# Nanobody substitutions against a Nevskiaceae ATP-dependent zinc protease

Target, the ATP-dependent zinc protease from Nevskiaceae: MVLPALGWREWVSLPGLGIRQIKAKVDTGARTSAIHAVRIERPSPKRVRFAVRPLQKSTEEIWCEAELIDERWVSDSGGHRELRPVIHTPLILGPHRWQIEVTLTARDNMLFRMLLGRTALEDRYVVDPAASFLMGKRK

Starting nanobody (VHH), numbered sequentially along the chain: QVQLVESGGGLVRTGGSLRLSCAASGSSSDFANFKWYRQAPGLQREWIATIQPYGYVSYASSVEGRFTGSRENEETVYLYLNNLEPEDTAVYYCEVFGALTVDVYWGQGTQVTVSS

Predicted starting complex, target first:
Amino acid sequence: MVLPALGWREWVSLPGLGIRQIKAKVDTGARTSAIHAVRIERPSPKRVRFAVRPLQKSTEEIWCEAELIDERWVSDSGGHRELRPVIHTPLILGPHRWQIEVTLTARDNMLFRMLLGRTALEDRYVVDPAASFLMGKRK
Amino acid sequence: QVQLVESGGGLVRTGGSLRLSCAASGSSSDFANFKWYRQAPGLQREWIATIQPYGYVSYASSVEGRFTGSRENEETVYLYLNNLEPEDTAVYYCEVFGALTVDVYWGQGTQVTVSS
């Protein structure tokens, strides 16, 4: 069986969040995917509302709302822990569409607004660390 | 299929106002975000506003305070252009994102010309 390859970074869509394109880093060091949110709000115990700046060279903010599935402690590579909201949302990567679990982080990653963790990728892709945008270019 | 039609452009004097509209139609009414862009002669296309389904609007700094976006319904948005200056002269384009199809649809544009 041959799995398709991803580059170390890819353009993805998050249609349930109204995000047409966001650049994602493939992060095999992380179990769960993450989205950087510039603001995170809890309008109710079961809902989270958050703003994303999907494009690094744009000031455009997209406000999203989703059901809060969980809150989870997540450790970074430096050992710091952050309590993050967790949501489920559809991901589109190339021709493929499936549900992923995503944490929302307030911690800024200036180069990437989204990280794809192992749970999004396992049994679906292999990663080519020397390639970029194998599943399609920015539209 | 999906069709977008911009309208409301025209010639206006400095300090004047216009209302642009964008109407989407087609086999799907699951339209998420509408966006307004403009392109002046010899310049790159510029994002100016994003209008979300529940009325949130974000603006480029170049137009914030002068332009106001609004959403009438799932298929129609407006852009109110106030205190227009010659540098606002451009073709204004509407874009809509179809949440189900993940397709982007564009209109043909409407010309705005601001005279001294």

All structures and outcomes here came from prediction, and none was measured at the bench.

## Candidate 1: Ala99Thr + Val102Gly

In the binder's CDR3, Ala99 grazed target Pro15 and Arg97, while Val102 rested against target Pro15 and Ile92. The modelled interaction got much stronger, and this candidate became the incumbent.

Thr99 also brushed target Gly16, and Gly102 kept only faint contact. Elsewhere, binder Tyr59 gained a backbone hydrogen bond to target Thr59, and binder Glu95 settled against target Arg20. Losing the valine may have let the nanobody seat better, but neither substitution was tested alone.

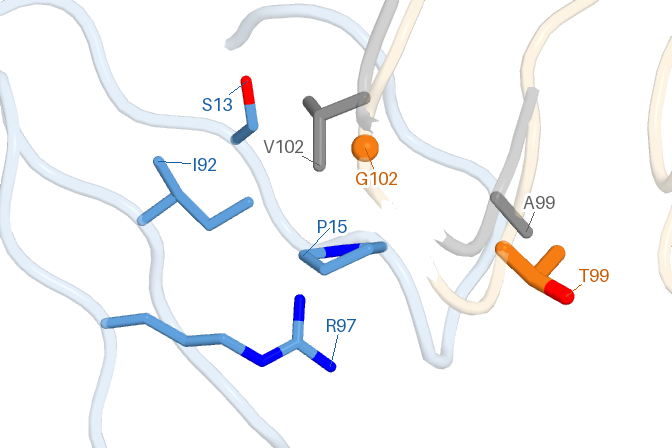
Val102Gly and Ala99Thr near target Pro15, Ile92 and Arg97, with old side chains gray, new ones orange and target residues blue. Dashes in these pictures mark polar contacts in a single prediction; the text follows the consensus of the predictions, so the two can differ.

## Candidate 2: Tyr56Leu + Phe97Val

Tyr56 in CDR2 hydrogen-bonded to target Glu61 and lay against it and Trp63. Phe97 in CDR3 covered target Pro15, Gly18, Ile19 and Arg20. Replacing both made the modelled interaction far weaker.

No reliable pose emerged. The smaller aliphatic side chains probably covered less surface than the rings had, and leucine could not supply tyrosine's hydroxyl.

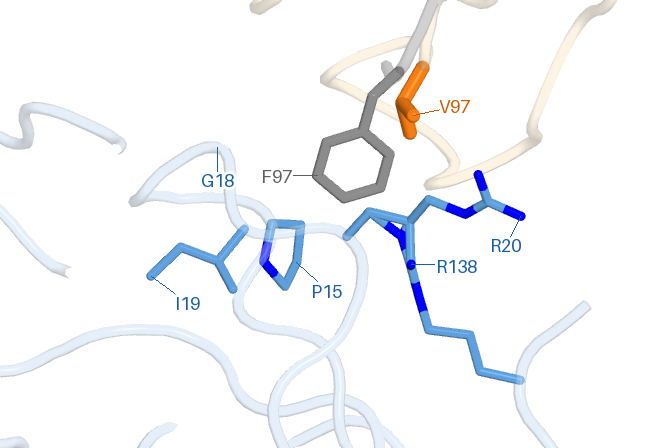
Phe97Val laid onto the earlier design's pose, beside target Pro15, Gly18, Ile19 and Arg20.

## Candidate 3: Phe31Leu + Asn33Ala + Tyr56Arg + Leu100Asp

In CDR1, Phe31 had no lasting target contact, and Asn33 hydrogen-bonded to the backbone of target Gly18. Tyr56 met target Glu61 and Trp63, and the backbone of CDR3 Leu100 bonded to target Arg97. The modelled interaction weakened sharply.

The nanobody could not be placed with confidence. Losing the ring against Trp63 was one possible cause among several.

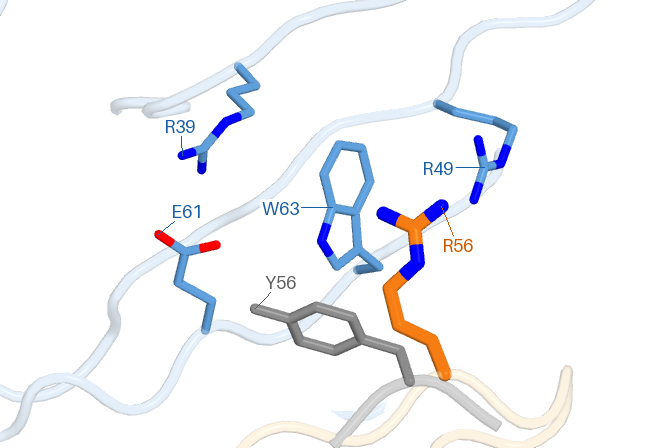
Tyr56Arg with target Arg39, Arg49, Glu61 and Trp63.

## Candidate 4: Phe97Trp

Binder Phe97 lay across target Pro15 and the Gly18 to Arg20 loop. With tryptophan there, the modelled interaction was essentially unchanged, and the incumbent stayed.

Trp97 kept those contacts and reached target Ser13, but binder Tyr59 lost its bond to target Thr59, and binder Glu95 no longer pressed against target Arg20. The patch seemed to accept a larger ring, with gains and losses cancelling.

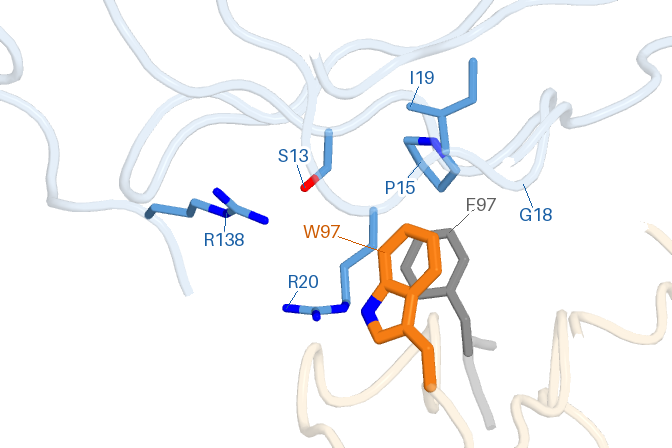
Phe97Trp with target Ser13, Pro15, Gly18, Ile19 and Arg20.

## Candidate 5: Ser58His

Ser58 in CDR2 sat against target Glu60 and hydrogen-bonded to the backbone of Glu61. Histidine left the modelled interaction much weaker.

His58 kept both contacts and added packing on Glu61, but its neighbours suffered. Binder Trp47 and Tyr59 lost their contacts with target Thr59, and Tyr56 lost its hydrogen bond to Glu61. The bulkier side chain probably pushed this target loop away from the nanobody.

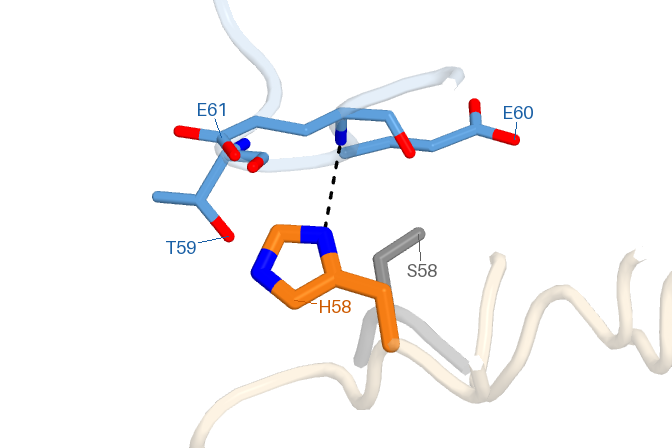
Ser58His beside target Thr59, Glu60 and Glu61.

## Candidate 6: Asn33Phe + Phe97Trp

Binder Asn33 bonded to the backbone of target Gly18, a residue that Phe97 also covered. The modelled interaction became far weaker.

There was no dependable pose. Since Trp97 alone had been tolerated, the likely trouble was Phe33, either by itself or through two large rings crowding the same loop.

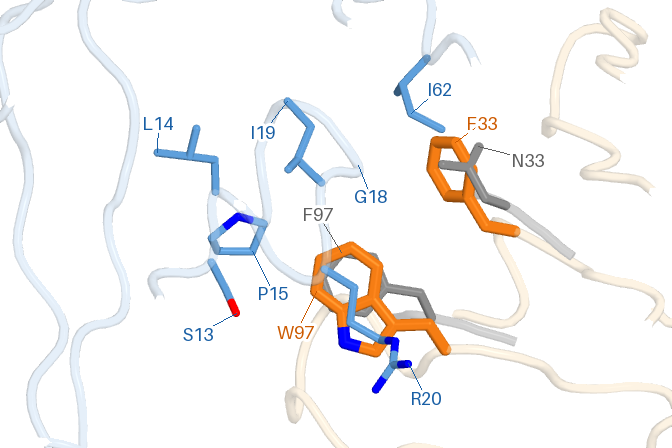
Phe97Trp and Asn33Phe near target Pro15, Gly18, Ile19, Arg20 and Ile62.

## Candidate 7: Gln52Ile + Phe97Gln

Gln52 in CDR2 lay along target Ile62 and Trp63 and hydrogen-bonded to the Trp63 backbone, while Phe97 covered the Pro15 to Arg20 patch. A large weakening of the modelled interaction followed.

The placement was uncertain. Isoleucine has no side-chain group for hydrogen bonding, and glutamine lacks a broad nonpolar face, so either substitution could have been responsible.

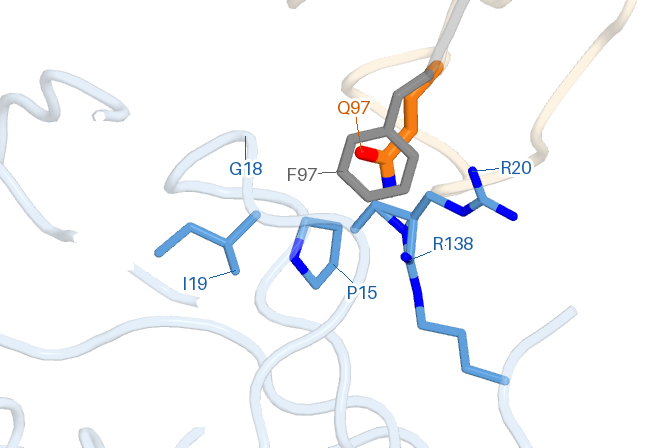
Phe97Gln laid onto the earlier design's pose, near target Pro15, Gly18, Ile19 and Arg20.

## Candidate 8: Asn33Ser + Lys35Tyr + Thr50Lys + Glu95Asp

Binder Asn33 bonded to target Gly18. Lys35 in CDR1 formed a salt bridge with target Glu60, to which CDR2 Thr50 hydrogen-bonded, and CDR3 Glu95 formed a salt bridge with target Arg20. The modelled interaction came out much weaker.

No trustworthy arrangement was found. Tyr35 removed a positive charge, Lys50 may have been too long to substitute for it, and Asp95 had less reach. Disturbing both charge pairs plausibly caused the loss.

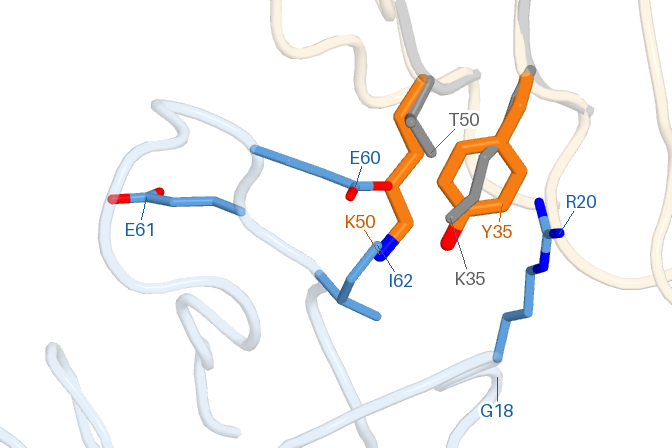
Thr50Lys and Lys35Tyr laid onto the earlier design's pose, near target Arg20, Glu60 and Ile62.

## Candidate 9: Phe97Gly + Thr99Ala

Binder Phe97 spanned the Pro15 to Arg20 patch, whereas Thr99 only skimmed target Pro15, Gly16 and Arg97. This pair greatly weakened the modelled interaction.

The pose was unresolved. Ala99 had been compatible with a defined interface in the starting design, making the missing ring the likelier cause.

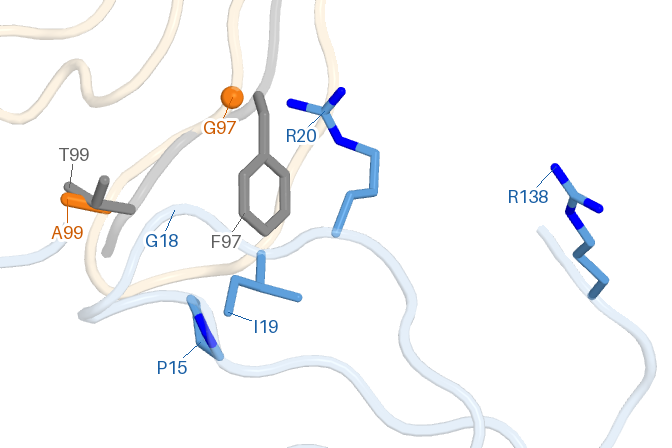
Phe97Gly and Thr99Ala with target Pro15, Gly18, Ile19 and Arg20.

## Candidate 10: Thr50Val + Tyr56Asn + Phe97Ser + Gly98Leu

Binder Thr50 bonded to target Glu60, and Tyr56 met target Glu61 and Trp63. Phe97 covered target Pro15 and the following loop, and CDR3 Gly98 lightly touched Pro15. The result was a far weaker modelled interaction.

No convincing complex formed in the prediction. The candidate had given up a hydroxyl at Glu60 and both rings while adding bulk at position 98, and these effects could not be separated.

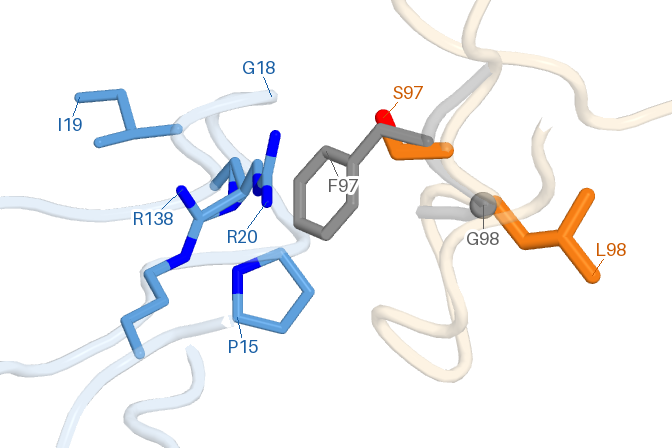
Phe97Ser and Gly98Leu laid onto the earlier design's pose, beside target Pro15, Gly18, Ile19 and Arg20.

## Candidate 11: Asn33Val

Binder Asn33 made its hydrogen bond to the backbone of target Gly18. With valine, the modelled interaction grew much stronger, and the candidate replaced the incumbent.

Val33 nestled against Gly18, and binder Tyr56 switched its hydrogen bond from target Glu61 to Arg49. Glycine leaves its backbone exposed, so a compact nonpolar neighbour may have fitted better than an amide that had to shed water. Alanine, serine and phenylalanine had been tried here only alongside other substitutions.

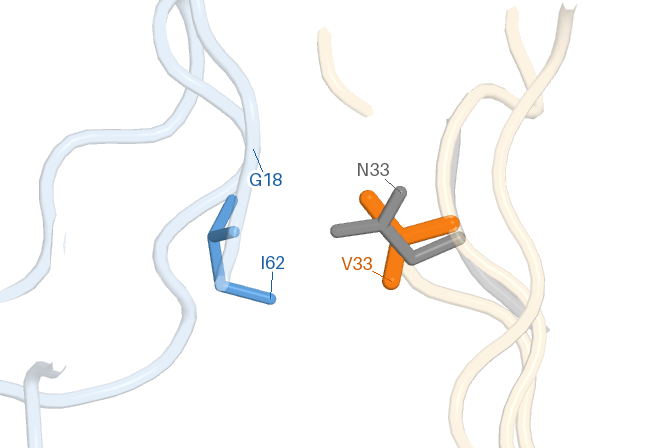
Asn33Val next to target Gly18 and Ile62.

## Candidate 12: Tyr56Arg + Gly98Pro + Leu100Asp + Gly102Ala

Binder Tyr56 now bonded to target Arg49 and leaned on Trp63, and the Leu100 backbone bonded to target Arg97. Gly98 and Gly102 both grazed target Pro15, with Gly102 also near Ile92 and Arg97. The modelled interaction got much weaker.

The nanobody had no well-defined position. Arg56 may have repelled target Arg49, and replacing both glycines may have restricted the shape of CDR3.

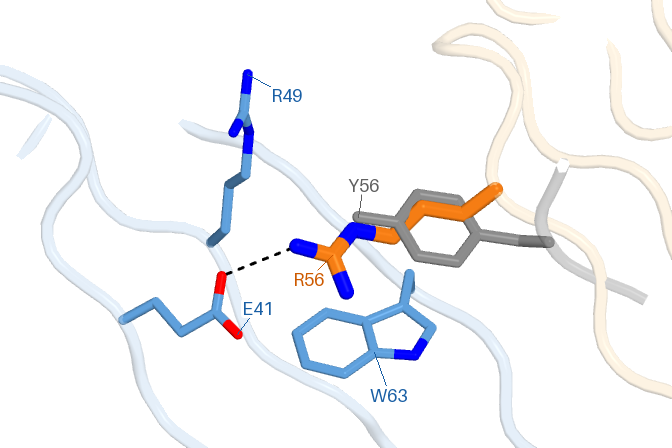
Tyr56Arg with target Glu41, Arg49 and Trp63.

## Candidate 13: Phe97Gly

Binder Phe97 still covered target Pro15, Gly18, Ile19 and Arg20. Removing its side chain made the modelled interaction far weaker.

No credible pose remained. This substitution isolated position 97 and suggested that its ring anchored the interface, although glycine may also have loosened the loop.

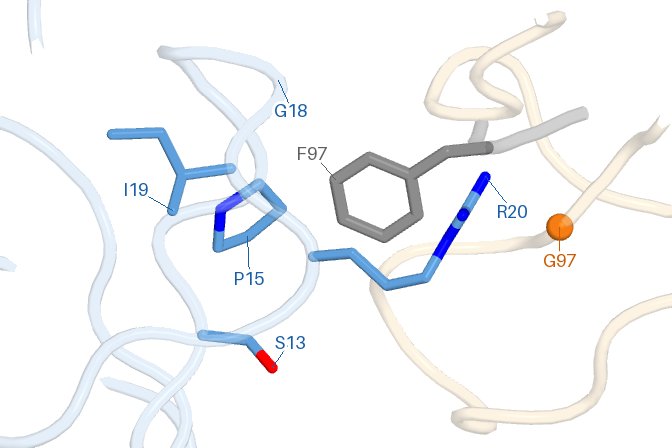
Phe97Gly near target Ser13, Pro15, Gly18, Ile19 and Arg20.

## Candidate 14: Leu100Ile

Binder Leu100 held target Arg97 through a backbone hydrogen bond. The modelled interaction stayed about level, so the incumbent was kept.

Ile100 made the same bond, as expected for a contact that did not use the side chain.

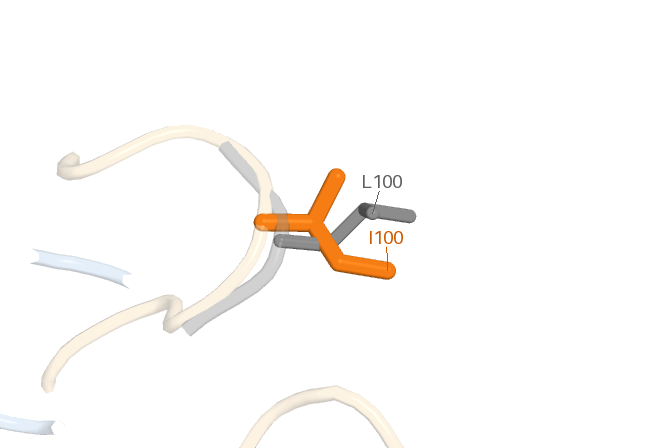
Leu100Ile, with no target residue close enough to be drawn.

## Candidate 15: Ser28Val + Phe31Leu + Pro53Arg + Leu100Asp

Ser28 and Phe31 in CDR1 and Pro53 in CDR2 had no persistent target contacts, while the Leu100 backbone bonded to target Arg97. The modelled interaction got stronger, and this became the new incumbent.

Arg53 formed a salt bridge with target Glu65. Val28 and Leu31 stayed out of contact, and Asp100 kept the backbone bond. The new charge pair was the most visible explanation, though it was never isolated. Leu31 and Asp100 were evidently tolerable here, which pointed to the other substitutions in candidates 3 and 12 as the likelier problems.

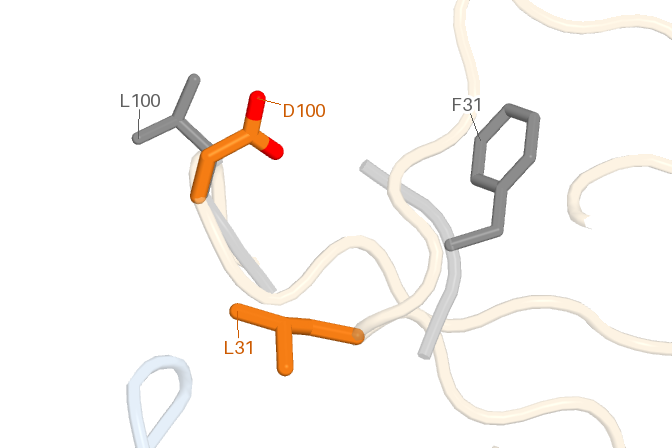
Leu100Asp and Phe31Leu, with no target residue near enough to be drawn.

## Candidate 16: Thr99Asn + Gly102Arg

Binder Thr99 brushed target Pro15, Gly16 and Gly18, and Gly102 brushed target Pro15, Ile92 and Arg97. The pair weakened the modelled interaction.

Asn99 had no steady contact. Arg102 lay against target Ile92 and Pro95 and hydrogen-bonded to the backbone of Gly94 and Pro95. These added contacts did not explain the decline, which might have reflected the loss of Thr99 or of glycine's flexibility.

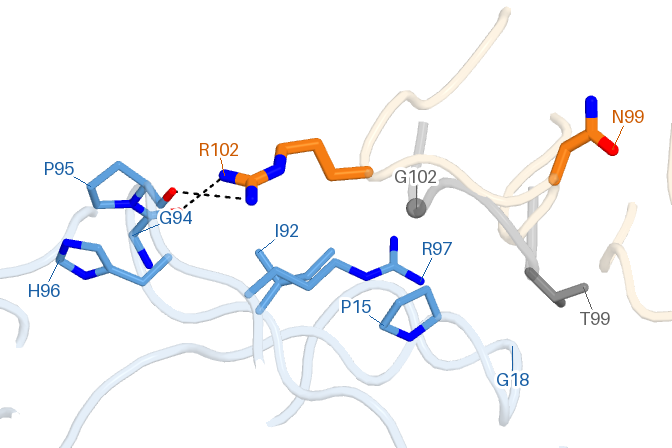
Gly102Arg and Thr99Asn near target Pro15, Ile92, Gly94, Pro95 and Arg97.

## Candidate 17: Tyr56Phe + Tyr59Phe + Phe97Leu + Asp100Tyr

Binder Tyr56 rested on target Trp63, and Phe97 on the Pro15 to Arg20 patch. The backbones of CDR2 Tyr59 and CDR3 Asp100 bonded to target Thr59 and Arg97, respectively. The modelled interaction was much weaker.

The new residues kept those contacts, and Phe56 also touched target Arg49. However, binder Arg53 lost its salt bridge with target Glu65, and Trp47 slipped off target Thr59. Binder Lys35 moved away from target Arg20, which should have eased repulsion. The pose had apparently shifted, perhaps because leucine filled the patch less well, but no single substitution could be blamed.

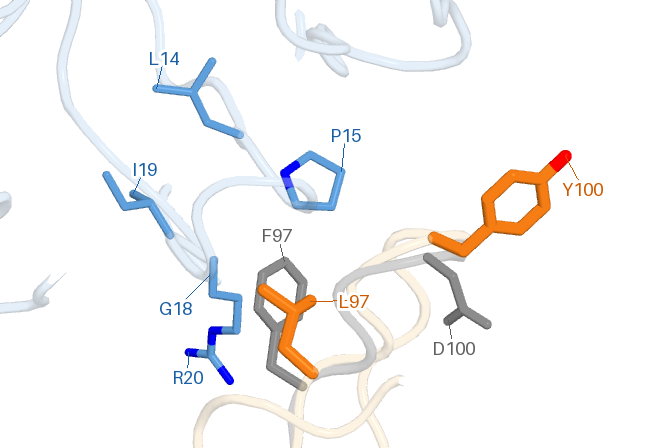
Phe97Leu and Asp100Tyr with target Leu14, Pro15, Gly18, Ile19 and Arg20.

## The final design

Candidate 15 was the best overall, with a confidently predicted interface and a much stronger modelled interaction than the start. It carried Ser28Val + Phe31Leu + Asn33Val + Pro53Arg + Ala99Thr + Leu100Asp + Val102Gly.

Final sequence: QVQLVESGGGLVRTGGSLRLSCAASGSVSDLAVFKWYRQAPGLQREWIATIQRYGYVSYASSVEGRFTGSRENEETVYLYLNNLEPEDTAVYYCEVFGTDTGDVYWGQGTQVTVSS

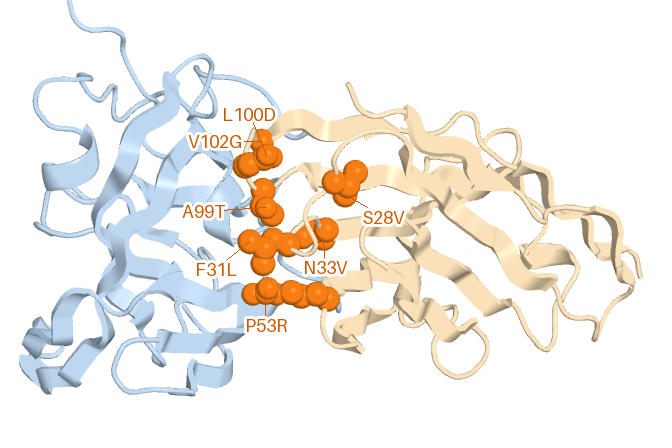
The whole final complex, with the target pale blue, the binder pale orange and side chains that differ from the start as orange spheres.

## What this target wants from a binder

Over target Pro15 to Arg20, the predictions favored an aromatic ring at binder position 97, either phenylalanine or tryptophan, and a compact nonpolar valine at 33 against Gly18. Target Arg20 was also held by binder Glu95, Tyr37 and Val104.

Along target Thr59 to Glu65, the favored design kept Lys35 and Thr50 as charged and hydroxyl partners for Glu60, with framework Trp47 alongside. It used Gln52 and a small Ser58 to bond to the target backbone, Tyr56 to cover Trp63, and Arg53 to pair with Glu65. Of these, only position 58 was varied alone.

In CDR3, the backbones of binder residues 100 and 101 bonded to target Arg97, and position 100 accepted leucine, isoleucine or aspartate. Thr99 and Gly102 were favored as a pair.

The predictions argued most directly against removing the ring at 97 or putting a bulky histidine at 58. With less certainty, they disfavored phenylalanine at 33, arginine at 56 or 102, and disruption of the charge pairs with target Glu60 and Arg20.